User: The target is a DUF5615 domain-containing protein from Nitrosopumilales.

Target sequence: MSDIEFLIDENILGLDRFLDGYEIKYRKIGDPDCPKRGSKDPEVAKFAQKNKLVVLTNDDKLTKQCDLLDVEYLFMDLRDFAKKVNEYSKSH

Starting nanobody, numbered sequentially: EVQLVESGGGLVQTGDSLRLSCAASGSTFSFHLMAWFRQAPGKQRELVARVGQRGTTVYADFAKVRFTISRDTAKQTVYLQMSSLRPEDTAVYYCAVRVLLRDYWGQGTQVTVSS

A model of the two together, with the target as the first chain:
């Protein structure tokens, strides 16, 4: 089994505490030796490419950069959550 | 396990069109990348086009005008629409996919373009 390591994007940094429960290997934007908070999407994607990291993100623009650089990612689609909010709003 | 089934190759004439298909199965995760490569006799394998999980495409320079890659995520199938085929397009075309940081390759389908 390969030892997959993830990179947590700035917008979802709170994910780290939930990943700790599963013994998942990851780094985060803002960690030492990682891009700083506020780094541009191309810089983040290039860092992940160089370090063979799988990006965790909810940012559409970052996924486009990752695709251009052949960087694997898992996308948290906020549109799916928005549909749930709309359903809840219309059910009152 | 990941399995790839390629189809659509064959013998055609210069100027013809051809559509390659590759159906991927055996992963519970969506394929990060689906791609077409080709290898002509005596040459190294080269990327033709790739398409990401969310639809971003990348083409080799020779393919940008005449070839179109697409994928159907529900069927986990990638297509290569080839137009205005030329003899130099003669090659074995390989489907490739990536998931969980591993690459998987099809057996290849022969495309032969006669003068």
């Amino acid at each position: 089994m390969s030892d997959i390591e993830f990179l947590i994007d700035e917008n979802i940094l709170g994910l780290d505490r939930f990943l700790d429960g599963y013994e998942i290997k990851y780094r985060k934007i803002g960690d030492p030796d990682c891009p700083k908070r506020g780094s541009k999407d191309p810089e983040v994607a290039k860092f992940a490419q160089k370090n063979k990291l799988v990006v965790l993100t909810n940012d559409d623009k970052l996924t486009k950069q990752c695709d251009l650089l052949d960087v694997e990612y898992l996308f948290m689609d906020l549109r799916d959550f928005a549909k749930k909010v709309n359903e809840y709003s219309k059910s009152h | 396990e990941v399995q790839l089934v390629e189809s659509g190759g064959g013998l055609v004439q210069t100027g013809d069109s051809l559509r390659l298909s590759c159906a991927a199965s055996g992963s519970t995760f969506s394929f990060h990348l689906m791609a077409w490569f080709r290898q002509a006799p005596g040459k190294q394998r080269e990327l033709v086009a790739r398409v990401g999980q969310r639809g971003t495409t990348v083409y080799a320079d020779f393919a940008k005008v005449r070839f179109t890659i697409s994928r159907d995520t529900a069927k986990q199938t990638v297509y290569l629409q080839m137009s205005s085929l030329r003899p130099e397009d003669t090659a074995v075309y390989y489907c490739a996919v990536r998931v969980l940081l591993r690459d998987y390759w099809g057996q290849g389908t022969q495309v032969t373009v006669s003068s």

All structures here are computed, and each binding change reflects how a structure prediction model rates that variant's interface.

What does the swap R54->D do in the binder's CDR2?

Model: Predicted affinity is lower, so the starting design remains the running best. R54 forms a salt bridge with target D60, hydrogen-bonds to T63 and lies against Y73 and F75. The mutant has no reliable pose, but aspartate plausibly suffers near the target's acidic D60 and D67.

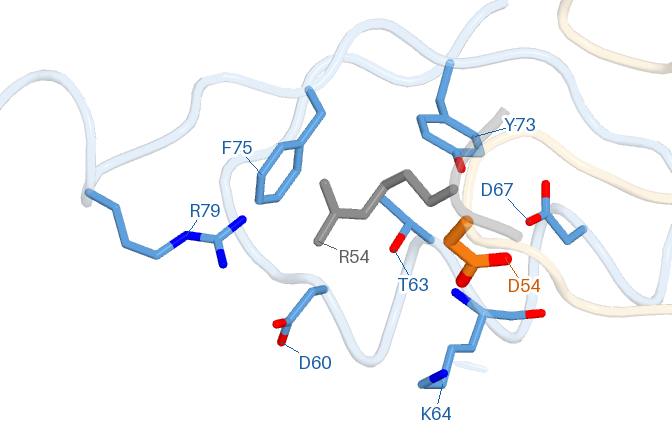
R54->D near target D60, T63 and Y73, with the old side chain gray, the new one orange and target residues blue. The close-ups each come from a single predicted structure, whose polar contacts are dashed; the text follows the consensus of the predictions, so the two can differ.

User: What about L33->S in CDR1?

Model: This is expected to be a stronger binder and becomes the running best. Leucine only grazes target D70, whereas serine hydrogen-bonds to it. Binder R50 gains a salt bridge to D70, R98 bonds to its backbone, and L100 meets target I4. The smaller side chain may let these neighbors settle closer.

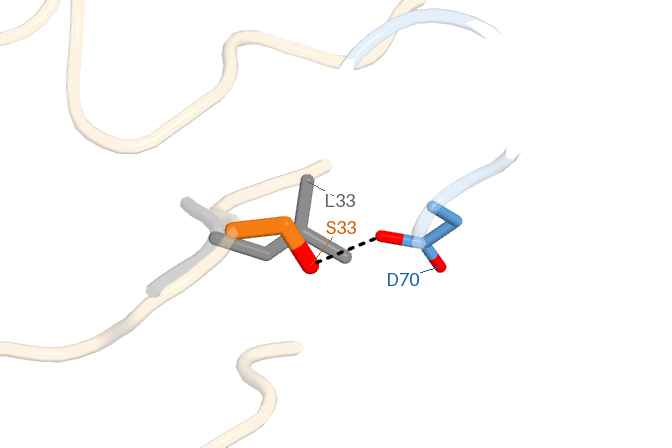
L33->S beside target D70.

User: And H32->I/R54->L/V99->R?

Model: Predicted affinity is about the same, so the swaps are dropped. I32 keeps contact with target Y73 but loses histidine's hydrogen bond to the V71 backbone. L54 trades the salt bridge for packing against target D60, T63 and F75, while position 99 still just brushes E72. A new backbone bond from binder Q53 to Y73 may help offset the losses.

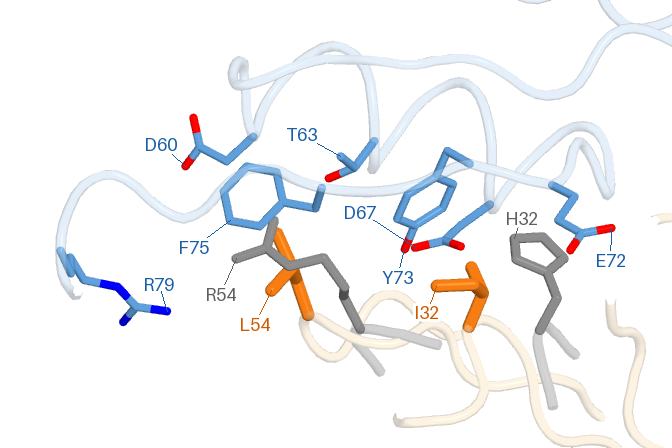
R54->L and H32->I near target D60, T63, Y73 and F75.

User: How does H32->F/R54->W/V99->I fare?

Model: The combination is expected to hurt and is discarded. F32 loses histidine's contacts with target V71 and Y73. W54 bonds to target T63 and rests against F75 and R79, without the D60 salt bridge, and I99 remains peripheral. The larger rings may fit poorly, though no single swap can be blamed.

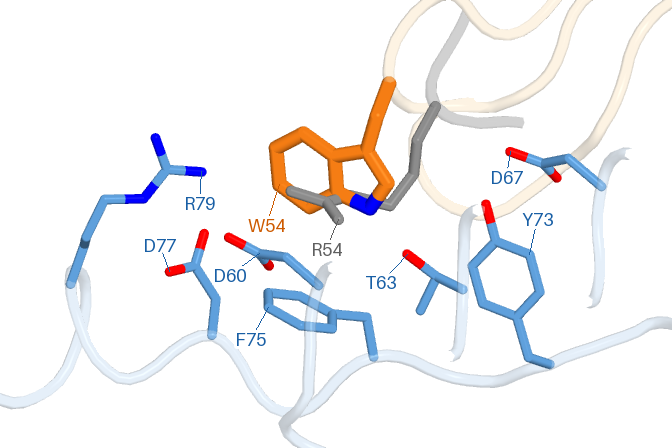
R54->W near target T63, F75 and R79.

User: What happens with F29->Y?

Model: Predicted affinity is essentially unchanged, and the running best stands. Neither ring makes lasting contact with the target, so the added hydroxyl appears to have no partner.

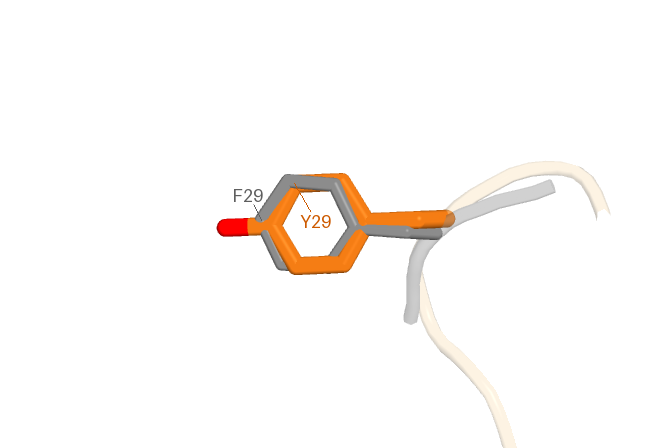
F29->Y, with no target residue close enough to draw.

User: And T56->N in CDR2?

Model: It is expected to make little difference and is not kept. Both side chains hydrogen-bond to D67 on the target's helix, with packing shifting from L68 to K64. Binder Q53 gains bonds to target Y73 and F75 while H32 loses its hold on V71 and E72, perhaps an even trade.

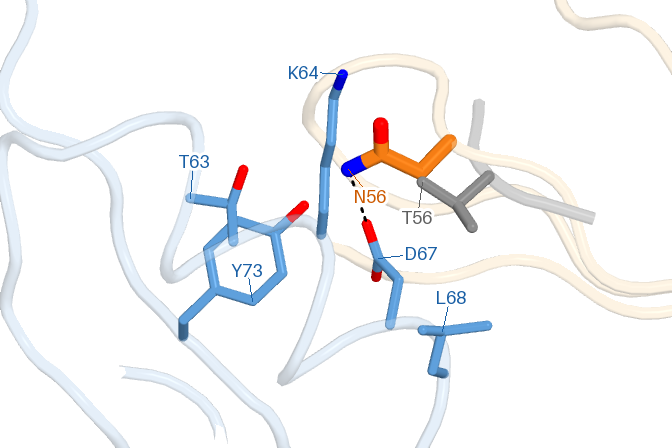
T56->N beside target K64, D67 and L68.

User: What does S33->G/R98->S/L101->F do?

Model: This mutant is expected to be a weaker binder, so it is set aside. G33 and S98 give up their bonds to target D70. In CDR3, L101 sits against target I4 and V54 and bonds through its backbone to E72, whereas F101 lies against target K52 and L53 instead. Either the lost bonds or the displaced hydrophobic contact could contribute.

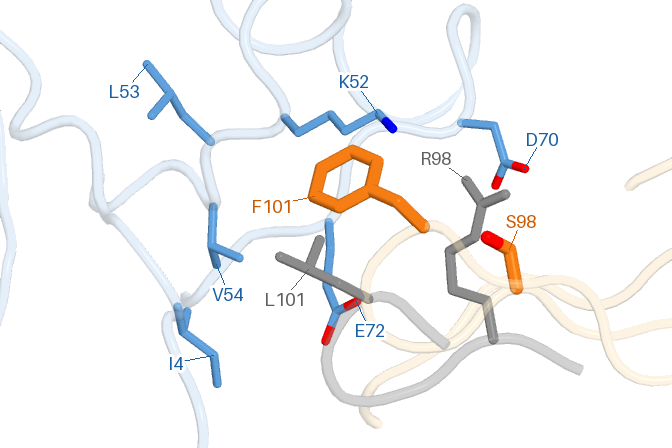
L101->F and R98->S near target I4, K52, V54, D70 and E72.

User: And R98->S alone?

Model: Predicted affinity holds steady, and the running best stays. Serine loses arginine's salt bridge and hydrogen bond to target D70 and only skims E72. Those bonds seem dispensable, so the previous drop probably involves the other swaps, separately or in combination.

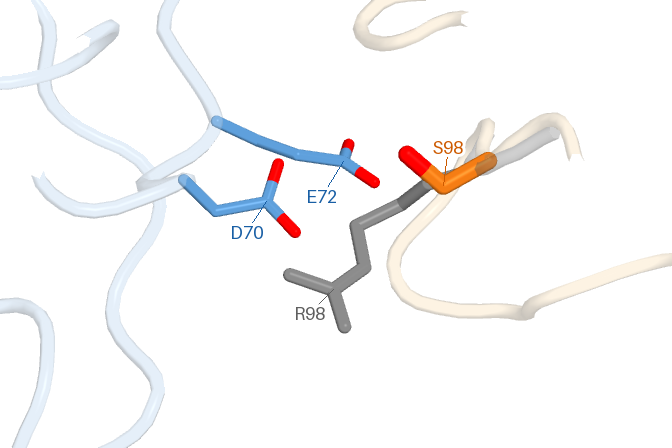
R98->S near target D70 and E72.

User: What about R50->E in CDR2?

Model: Predicted affinity is far lower, and R50 is retained. Arginine bonds to the backbone of target L68, at the helix's end, and pairs with D70. No dependable pose emerges for the mutant, but glutamate cannot donate that hydrogen bond and would likely repel D70.

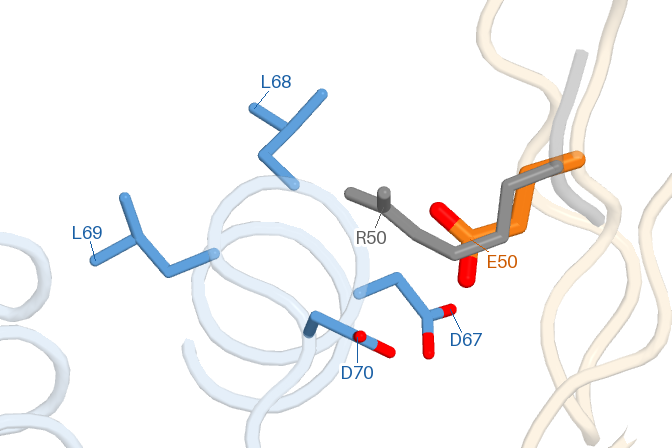
R50->E near target D67, L68 and D70.

User: How does F29->Y/Q53->L/R54->S compare?

Model: It is expected to help, and all three swaps enter the running best. S54 gives up the D60 salt bridge but hydrogen-bonds to target D67 and Y73, and removes a positive charge near target R79. L53 touches Y73 more lightly than glutamine does, and Y29 has no steady contact. Binder H32 and T56 lose hydrogen bonds. The credit cannot be assigned to one swap.

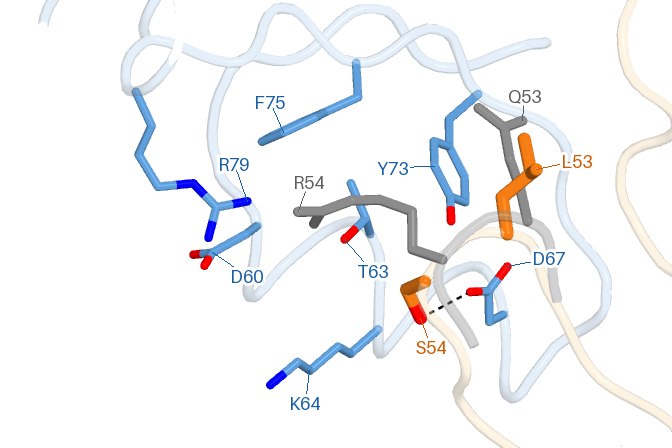
R54->S and Q53->L near target D60, D67, Y73 and R79.

User: And H32->S?

Model: Predicted affinity is higher, making this the running best. Histidine rests against target E72 and Y73, while serine stays against Y73 and hydrogen-bonds to its backbone. Binder L53 now packs against and bonds to Y73 too, although the S33 bond to D70 and the S54 bond to Y73 disappear. A small hydroxyl side chain may let the loops approach this strand more closely.

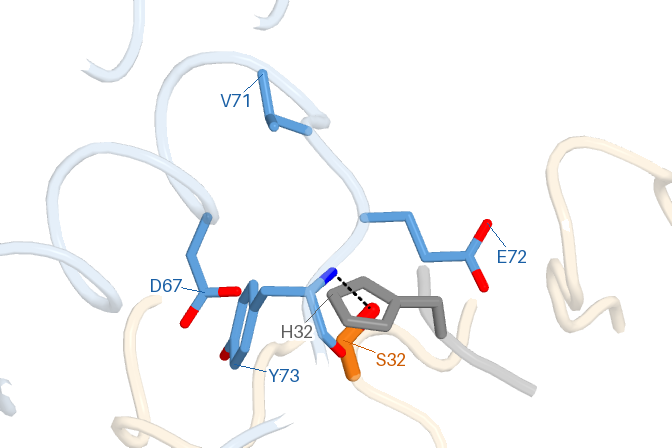
H32->S beside target E72 and Y73.

User: What does S30->T do?

Model: No real change in affinity is predicted, so serine stays. Neither residue at this CDR1 position engages the target steadily, leaving the extra methyl little to do.

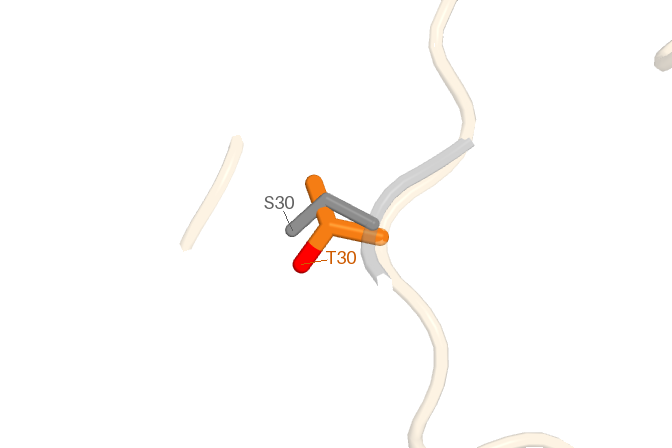
S30->T, with no target residue close enough to draw.

User: And Y29->L?

Model: The mutant is expected to bind about as well and is not adopted. In the running best, Y29 now lies against target L74, and leucine does likewise. This contact apparently needs no aromatic ring.

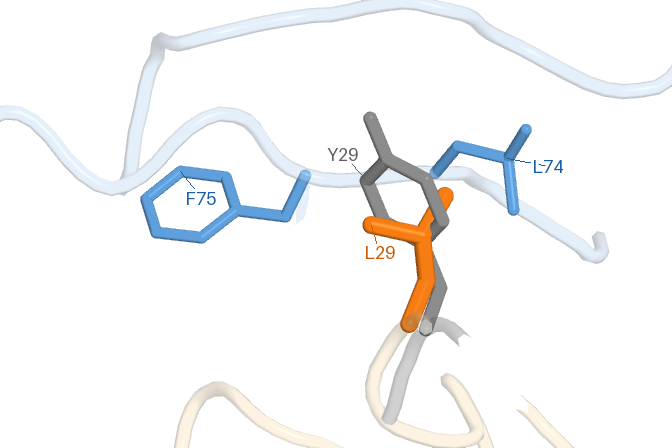
Y29->L near target L74 and F75.

User: What about V58->I?

Model: Predicted affinity stays level, so valine remains. Both side chains only brush target D67 and L68, and one more carbon seems too little to tighten the contact.

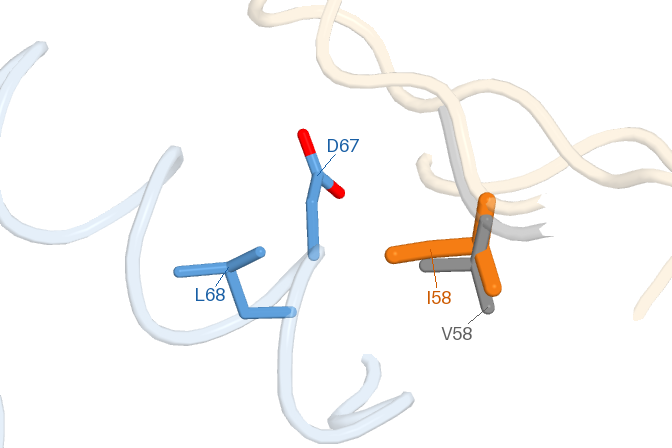
V58->I near target D67 and L68.

User: How does S32->R fare?

Model: It is expected to be a much weaker binder, and S32 stays. Arginine makes salt bridges with target D67 and D70 but loses serine's bond to the Y73 backbone. Binder L53 also lets go of Y73, and Y29 of L74. The long side chain probably pushes the loops off the strand, costing more than the charge pairs return.

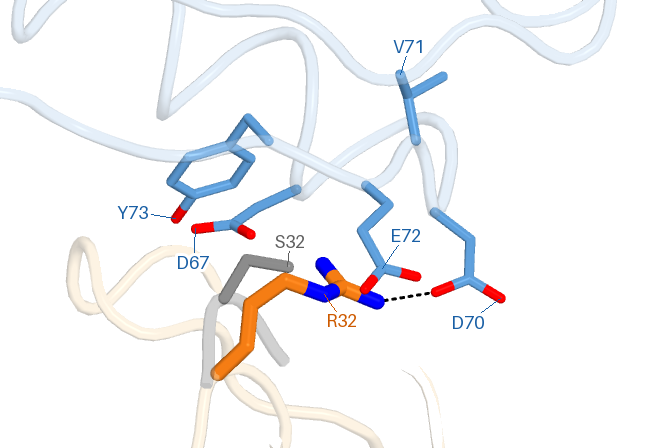
S32->R among target D67, D70, E72 and Y73.

User: And S54->I?

Model: This swap is expected to hurt badly and is discarded. Serine nestles against target T63 and K64 and hydrogen-bonds to D67. Isoleucine keeps only the T63 contact, and binder S32 loses its bond to the Y73 backbone. Since leucine is tolerated here in an earlier combination, isoleucine's branching near the backbone may matter alongside the missing hydroxyl.

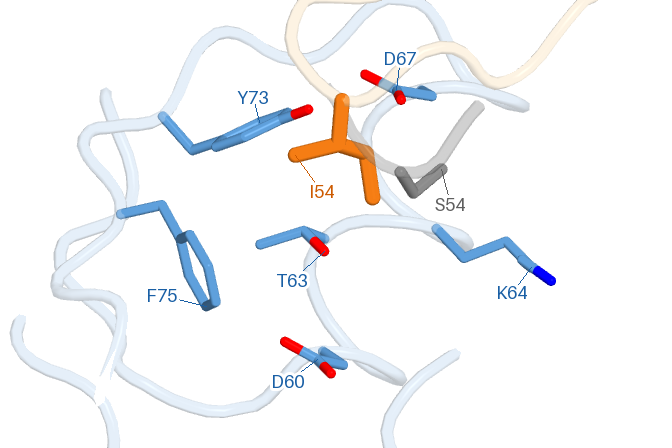
S54->I near target T63, K64 and D67.

User: What does S54->R do?

Model: Predicted affinity is comparable, so the running best keeps serine. Arginine gives up the D67 bonds but regains the salt bridge to target D60 and contact with F75, despite the like charge of R79 nearby. Binder S32 now bonds to Y73 through its own backbone. Position 54 seems to have two workable arrangements, which cautions against crediting serine alone for the earlier triple swap's gain.

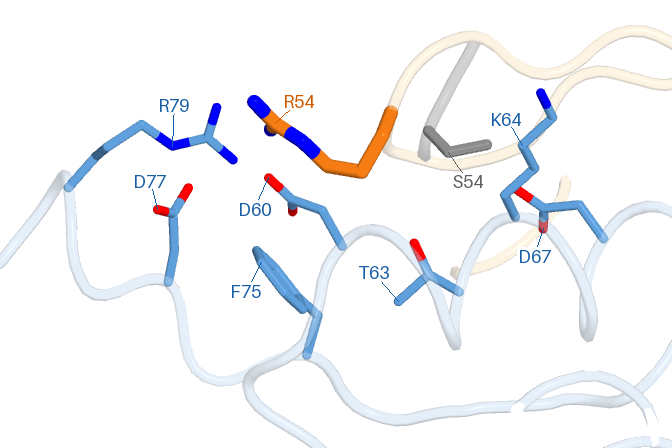
S54->R near target D60, D67, F75 and R79.

User: Which design is best overall?

Model: The design carrying F29->Y/H32->S/L33->S/Q53->L/R54->S is expected to be a far stronger binder than the start, and its interface is predicted with confidence.

Final sequence: EVQLVESGGGLVQTGDSLRLSCAASGSTYSFSSMAWFRQAPGKQRELVARVGLSGTTVYADFAKVRFTISRDTAKQTVYLQMSSLRPEDTAVYYCAVRVLLRDYWGQGTQVTVSS

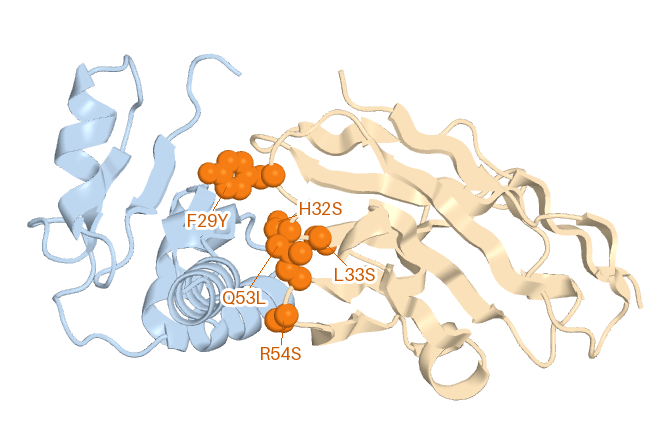
The final complex, with the target pale blue, the binder pale orange and side chains that differ from the start as orange spheres.

User: What does this target want from a binder?

Model: The predictions favor a close fit along the target's helix from T63 to L68, the acidic loop at D70 and the strand at Y73. Binder position 50 suits arginine, which bonds to the helix's end and pairs with D70. Small, polar serines are favored at 32 and 33, with S32 bonding to the Y73 backbone and L53 packing against Y73. Position 54 accepts serine facing D67 or arginine reaching D60. Binder L100 and L101 cover the hydrophobic patch of target I4, F6 and V54 and bond to E72 through their backbones, though neither is tested alone. Positions 29, 30, 56, 58 and 98 tolerate the single swaps tried.

The predictions disfavor negative charge at 50 or 54, isoleucine at 54 and arginine at 32. Even on this acidic surface, extra salt bridges are not expected to help if they disturb the fit along the strand.